# Minibinder recognition of a Sel1 repeat protein

The target is a Sel1 repeat family protein from *Parashewanella curva*.

Target sequence: MGEALCNKPIPVVQYNQVLSSLFSTGKQMLIRAQTDQTKVKLAWNFLCDAVNGGCIEAIPFRAEACFLQGKIELEKARNDPINVKPAWSLLCDAVNGGCIEAIPFRTEACFLQGKIELEKARNDPINAKLAWSLLCDAVNGGCIEATPFRAEACFLLGKIELEKARNDPTNAKLAWSLLSNAVKEGCSEASPLLAEVNSYVSK

Starting minibinder: MKKKLSEEQQEKILSFLEILFSFIDFLDDSDDDDDDDDDDDPTQSIRDRLFEIFSKLFRLIFRYLRAANR

All structures and outcomes here are computed predictions, not laboratory measurements.

## 1. Leucine 14 to isoleucine

Leu14, in the binder's first helix, lies against the target's Pro11, Gln14, Tyr15 and Val18. With isoleucine here, the design ranks lower, and the starting sequence remains the working design. No reliable bound arrangement emerges. Since the two side chains are isomers, shape probably matters: isoleucine branches closer to the backbone.

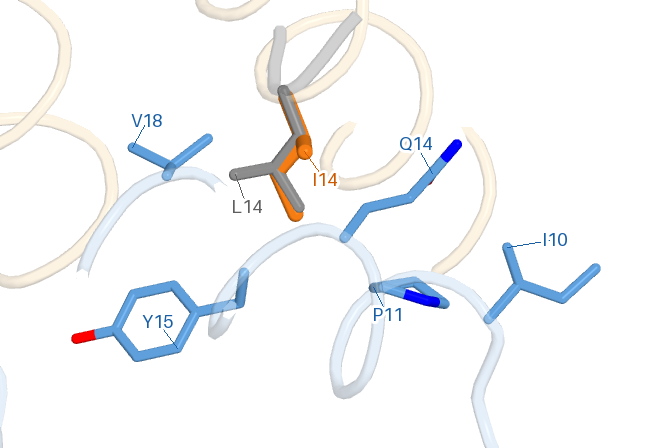
Leucine 14 (gray, old) to isoleucine (orange, new), with target Pro11, Gln14, Tyr15 and Val18 in blue. Here and below, any dashes link polar atoms that lie close in one sampled model; a bond that most other predictions lack is treated as absent in the text.

## 2. Phenylalanine 62 to glycine

Phe62, in the binder's second helix, touches target Tyr15, Val18, Leu22, Asp49 and Gly53. The glycine design is predicted to bind far worse and cannot be placed with confidence. Removing the ring probably empties a largely hydrophobic site, and glycine may also destabilize the helix.

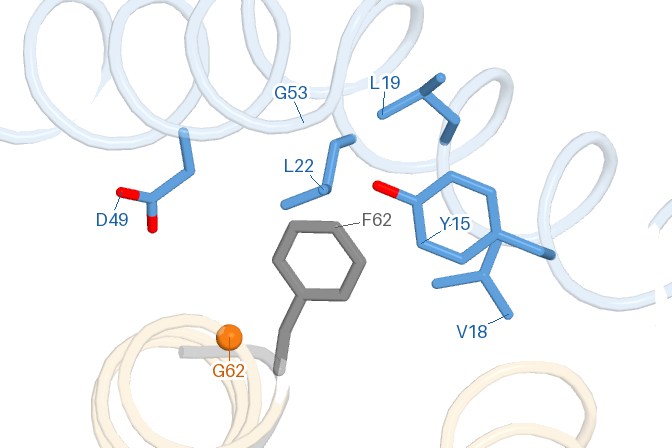
Phenylalanine 62 to glycine, overlaid on the earlier pose, with target Tyr15, Val18, Leu22 and Asp49.

## 3. Glutamate 52 to serine, arginine 63 to leucine

In the binder's second helix, Glu52 has no steady partner, while Arg63 rests against target Asp49. Replacing both lowers the ranking and leaves the binding geometry uncertain. Losing a positive charge beside Asp49 is a plausible cause, although serine may also weaken the helix.

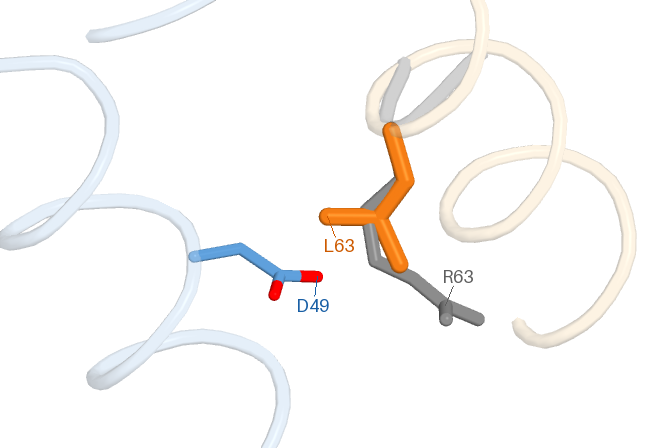
Arginine 63 to leucine, beside target Asp49.

## 4. Glutamate 7 to tyrosine

Glu7, early in the binder's first helix, only grazes target Lys8. The tyrosine version ranks higher and becomes the working design. Its ring lies against target Ile10 and Pro11, nonpolar loop residues that probably suit it better than a carboxylate. Elsewhere, binder Asp31 gains a salt bridge to target Arg32, and binder Phe62 reaches target Leu19.

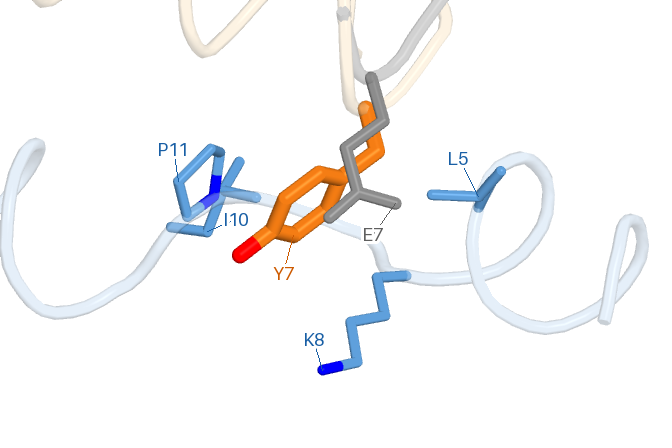
Glutamate 7 to tyrosine, with target Lys8, Ile10 and Pro11.

## 5. Leucine 14 to phenylalanine, asparagine 69 to tryptophan

Binder Leu14 sits among target Pro11, Gln14, Tyr15 and Val18; Asn69, near the binder's end, brushes target Ile10. This design ranks far lower than the working design, with no dependable placement. Phenylalanine may overfill a site already sensitive to shape, but the bulky tryptophan could also contribute.

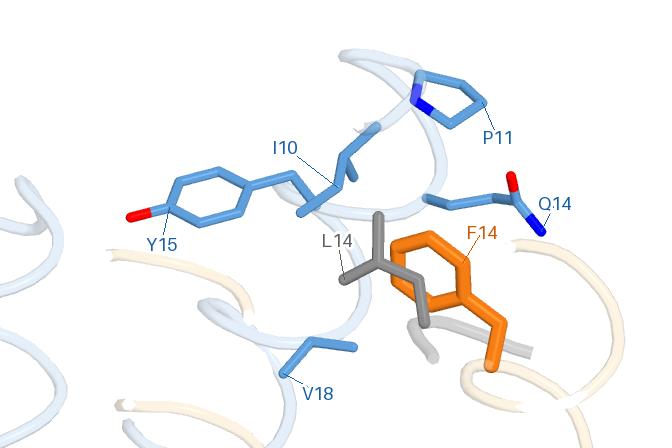
Leucine 14 to phenylalanine, with target Pro11, Gln14, Tyr15 and Val18.

## 6. Isoleucine 13 to valine, phenylalanine 62 to tyrosine

Binder Ile13 makes no lasting target contact, whereas Phe62 meets target Tyr15, Val18, Leu19, Leu22, Asp49 and Gly53. Predicted binding worsens with the two replacements.

Tyrosine retains only Val18 and Leu22 of those partners. Contacts also change elsewhere: binder Glu52 gains a salt bridge to target Lys39, while binder Ser15 loses its hydrogen bond to target Gln14. The added hydroxyl may be hard to bury, though the valine's effect is not separated out.

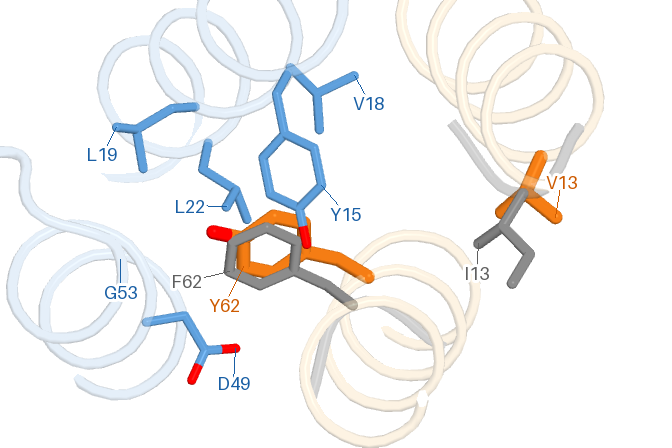
Phenylalanine 62 to tyrosine and isoleucine 13 to valine, with target Tyr15, Val18, Leu19 and Leu22.

## 7. Aspartate 31 to histidine

Asp31, in the binder's first helix, forms a salt bridge with target Arg32. Histidine leaves the ranking about the same and is not retained. It only skims the arginine, and binder Arg59 loses contact with target Phe46. The salt bridge appears to contribute little, as is common when water competes for charged groups.

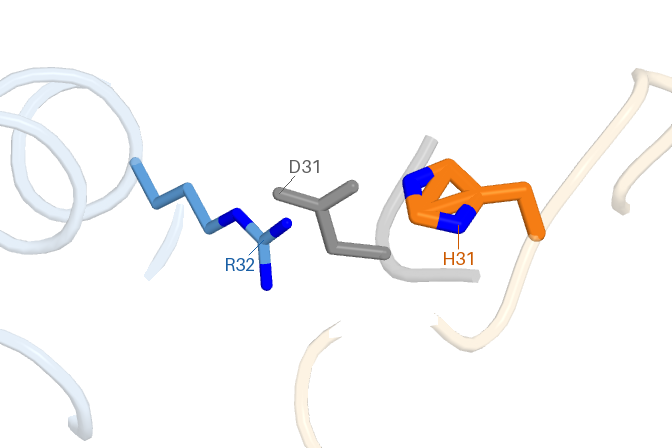
Aspartate 31 to histidine beside target Arg32, with the old binder overlaid on the new pose.

## 8. Glutamate 8 to aspartate, leucine 65 to arginine

Binder Glu8 has no steady target contact, and Leu65, in the second helix, lightly touches target Tyr15. Together, the replacements rank lower.

Arg65 lies against target Ile10 and Tyr15, but the binder shifts. Despite some new contacts, its Ser55 and Arg59 leave target Phe46, and its Arg47 approaches the like-charged target Lys39. Accommodating the long arginine may cost more across the interface than it gains locally.

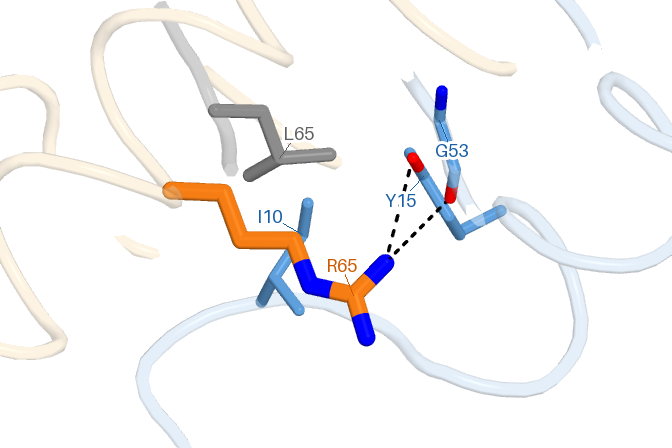
Leucine 65 to arginine near target Ile10, Tyr15 and Gly53, with the old binder overlaid on the new pose.

## 9. Arginine 59 to lysine, phenylalanine 62 to leucine

Binder Arg59 runs along target Asn45 and Phe46 and forms a salt bridge with Asp49. One turn away, binder Phe62 occupies the site around target Val18 and Leu22. The design is predicted to bind far worse, and its contacts cannot be assigned reliably. Charge and hydrophobicity are preserved, suggesting that side-chain size or shape matters at one or both positions.

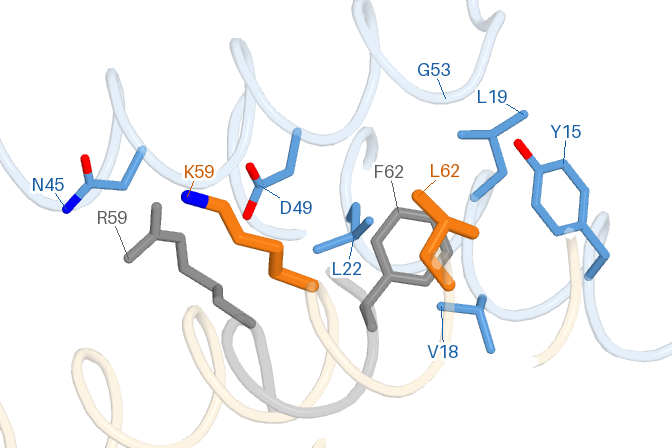
Arginine 59 to lysine and phenylalanine 62 to leucine, with target Val18, Leu22, Asn45 and Asp49.

## 10. Leucine 14 to methionine, arginine 66 to histidine

Binder Leu14 contacts target Pro11, Gln14, Tyr15 and Val18. Binder Arg66 rests on target Asn52 and Gly53, hydrogen bonding to the Asn52 backbone. The ranking falls when both are replaced.

Methionine keeps leucine's partners. Histidine keeps the backbone bond and adds one to target Tyr15, but gives up arginine's packing. That loss, or methionine's flexibility, may outweigh the extra hydrogen bond; the contacts do not settle which.

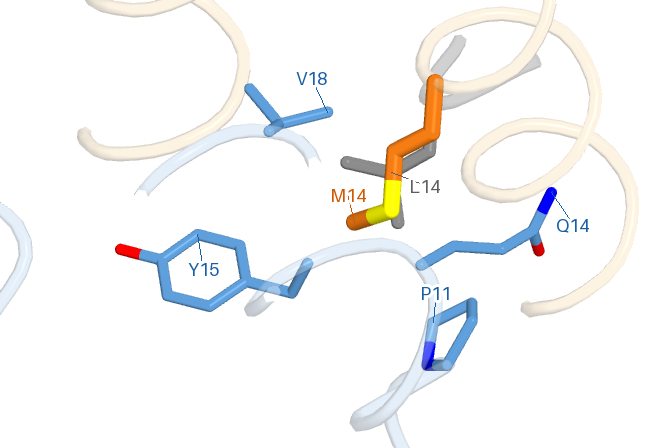
Leucine 14 to methionine, with target Pro11, Gln14, Tyr15 and Val18.

## 11. Glutamate 18 to leucine, aspartate 28 to methionine

In the binder's first helix, Glu18 scarcely reaches target Gln14, Gln17 and Val18, while Asp28 makes a salt bridge and a backbone hydrogen bond with target Arg32. Predicted binding improves, and both replacements join Tyr7 in the working design.

Leu18 settles against the residues glutamate only brushed. Met28 keeps the backbone bond and trades the salt bridge for contact with target Thr25, Gln28 and Met29. Broader nonpolar packing is the likely benefit, though neither replacement is tested alone.

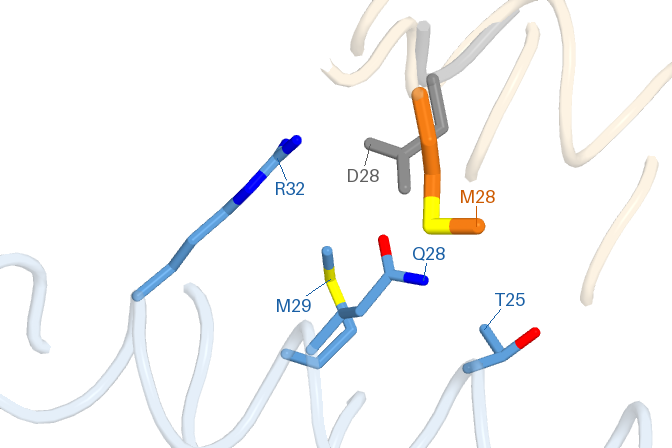
Aspartate 28 to methionine, with target Thr25, Gln28, Met29 and Arg32.

## 12. Isoleucine 13 to valine, arginine 59 to leucine

Binder Ile13 still lacks a steady partner; Arg59 touches target Asn45 and Phe46 and pairs with Asp49. The new design ranks higher, so both replacements carry forward.

Val13 stays out of contact, while Leu59 lies against all of arginine's former partners. Binder Ser55 gains contact with target Leu42, and binder Arg63 hydrogen bonds to target Asn45, although binder Met28 leaves target Met29. Leucine may better suit the aromatic surface of Phe46, but a contribution from valine cannot be excluded.

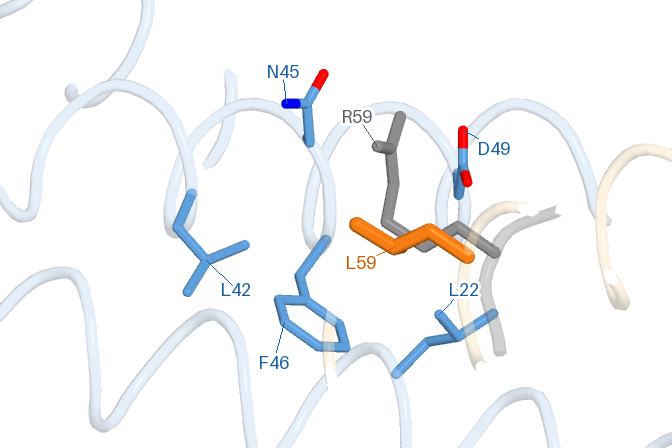
Arginine 59 to leucine, with target Leu42, Asn45, Phe46 and Asp49.

## 13. Aspartate 31 to histidine

In the current working design, Asp31 still pairs with target Arg32. Predicted binding is essentially unchanged by histidine, and aspartate stays. The ring rests against the arginine, and binder Glu11 regains contact with target Pro11. Again, this salt bridge seems dispensable.

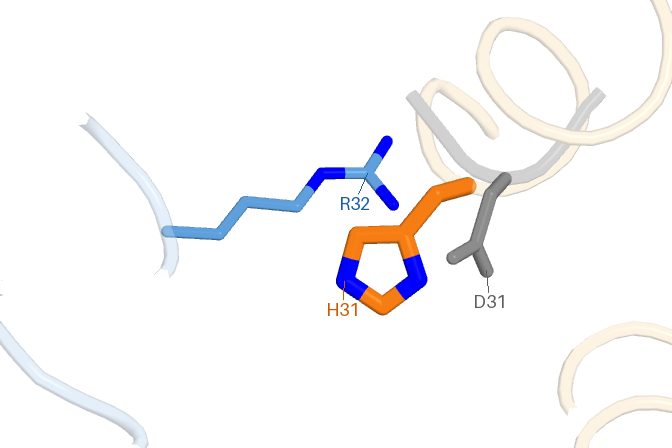
Aspartate 31 to histidine, beside target Arg32.

## 14. Aspartate 29 to lysine, lysine 56 to asparagine

Neither Asp29 in the binder's first helix nor Lys56 in its second consistently touches the target. The design ranks about level with the working design and is not adopted. Lys29 finds no partner, Asn56 grazes target Leu42, and binder Arg63 loses its hydrogen bond to target Asn45. Both replaced positions are probably too peripheral to matter much.

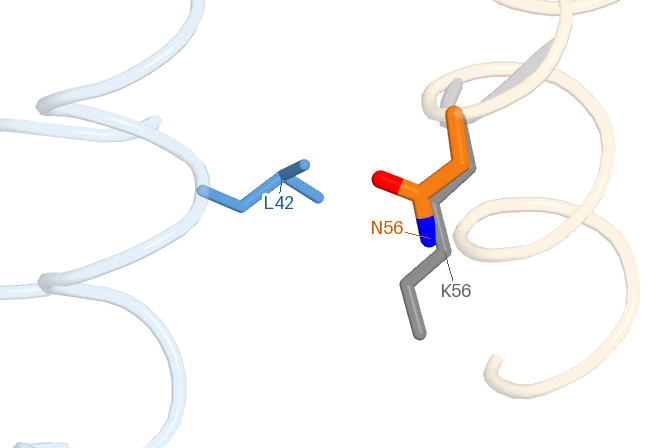
Lysine 56 to asparagine, near target Leu42.

## 15. Aspartate 25 to glutamine, glutamate 52 to aspartate

Binder Asp25 and Glu52, one in each helix, have no steady target contacts. Their replacement makes little difference to the ranking, and the working design stands. Gln25 hydrogen bonds to target Gln28 and Asp52 brushes target Leu42, while binder Met28 loses target Thr25. These gains and losses may cancel.

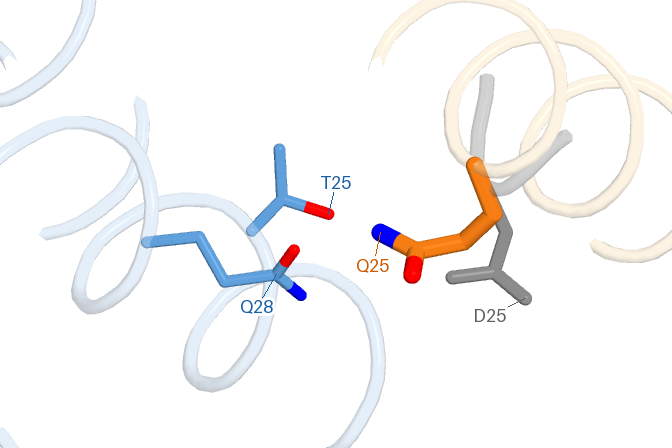
Aspartate 25 to glutamine, with target Thr25 and Gln28.

## What the target wants from a binder

Design 12 is the best overall, ranking far higher than the start, with a confidently predicted interface. It carries glutamate 7 to tyrosine, isoleucine 13 to valine, glutamate 18 to leucine, aspartate 28 to methionine and arginine 59 to leucine.

Final sequence: MKKKLSYEQQEKVLSFLLILFSFIDFLMDSDDDDDDDDDDDPTQSIRDRLFEIFSKLFLLIFRYLRAANR

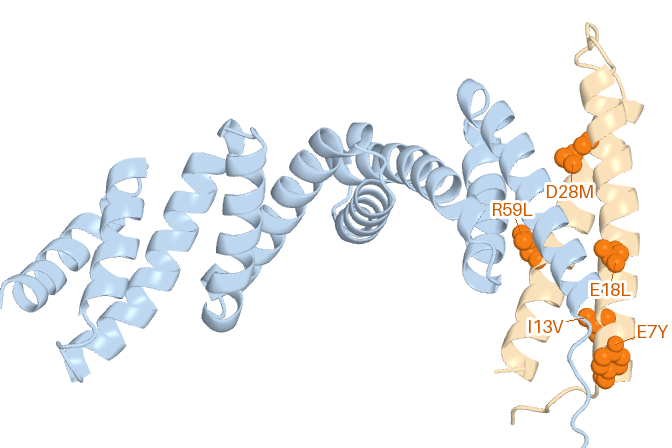
The final complex, with the target pale blue, the binder pale orange and side chains that differ from the start as orange spheres.

The predictions favor a hydrophobic center, with binder Leu14 and Phe62 against the target surface around Tyr15, Val18 and Leu22, flanked by binder Leu17 and Phe58. They also favor extending that packing: an aromatic residue at binder position 7 for the target's Ile10 and Pro11, and nonpolar side chains at binder positions 18, 28 and 59. Of these additions, only Tyr7 is tested alone. At the polar edge, the favored design retains Arg63 beside target Asp49 and Arg66 at the backbone of target Asn52.

The predictions disfavor disturbing the center: every design that replaces binder Leu14 or Phe62 ranks lower, even when the replacement is conservative. Arginine at binder position 65 also warrants caution. The polar exchanges tried at binder positions 25, 29, 31, 52 and 56 bring no predicted gain, so well-fitted nonpolar contact appears more valuable here than another peripheral hydrogen bond or salt bridge.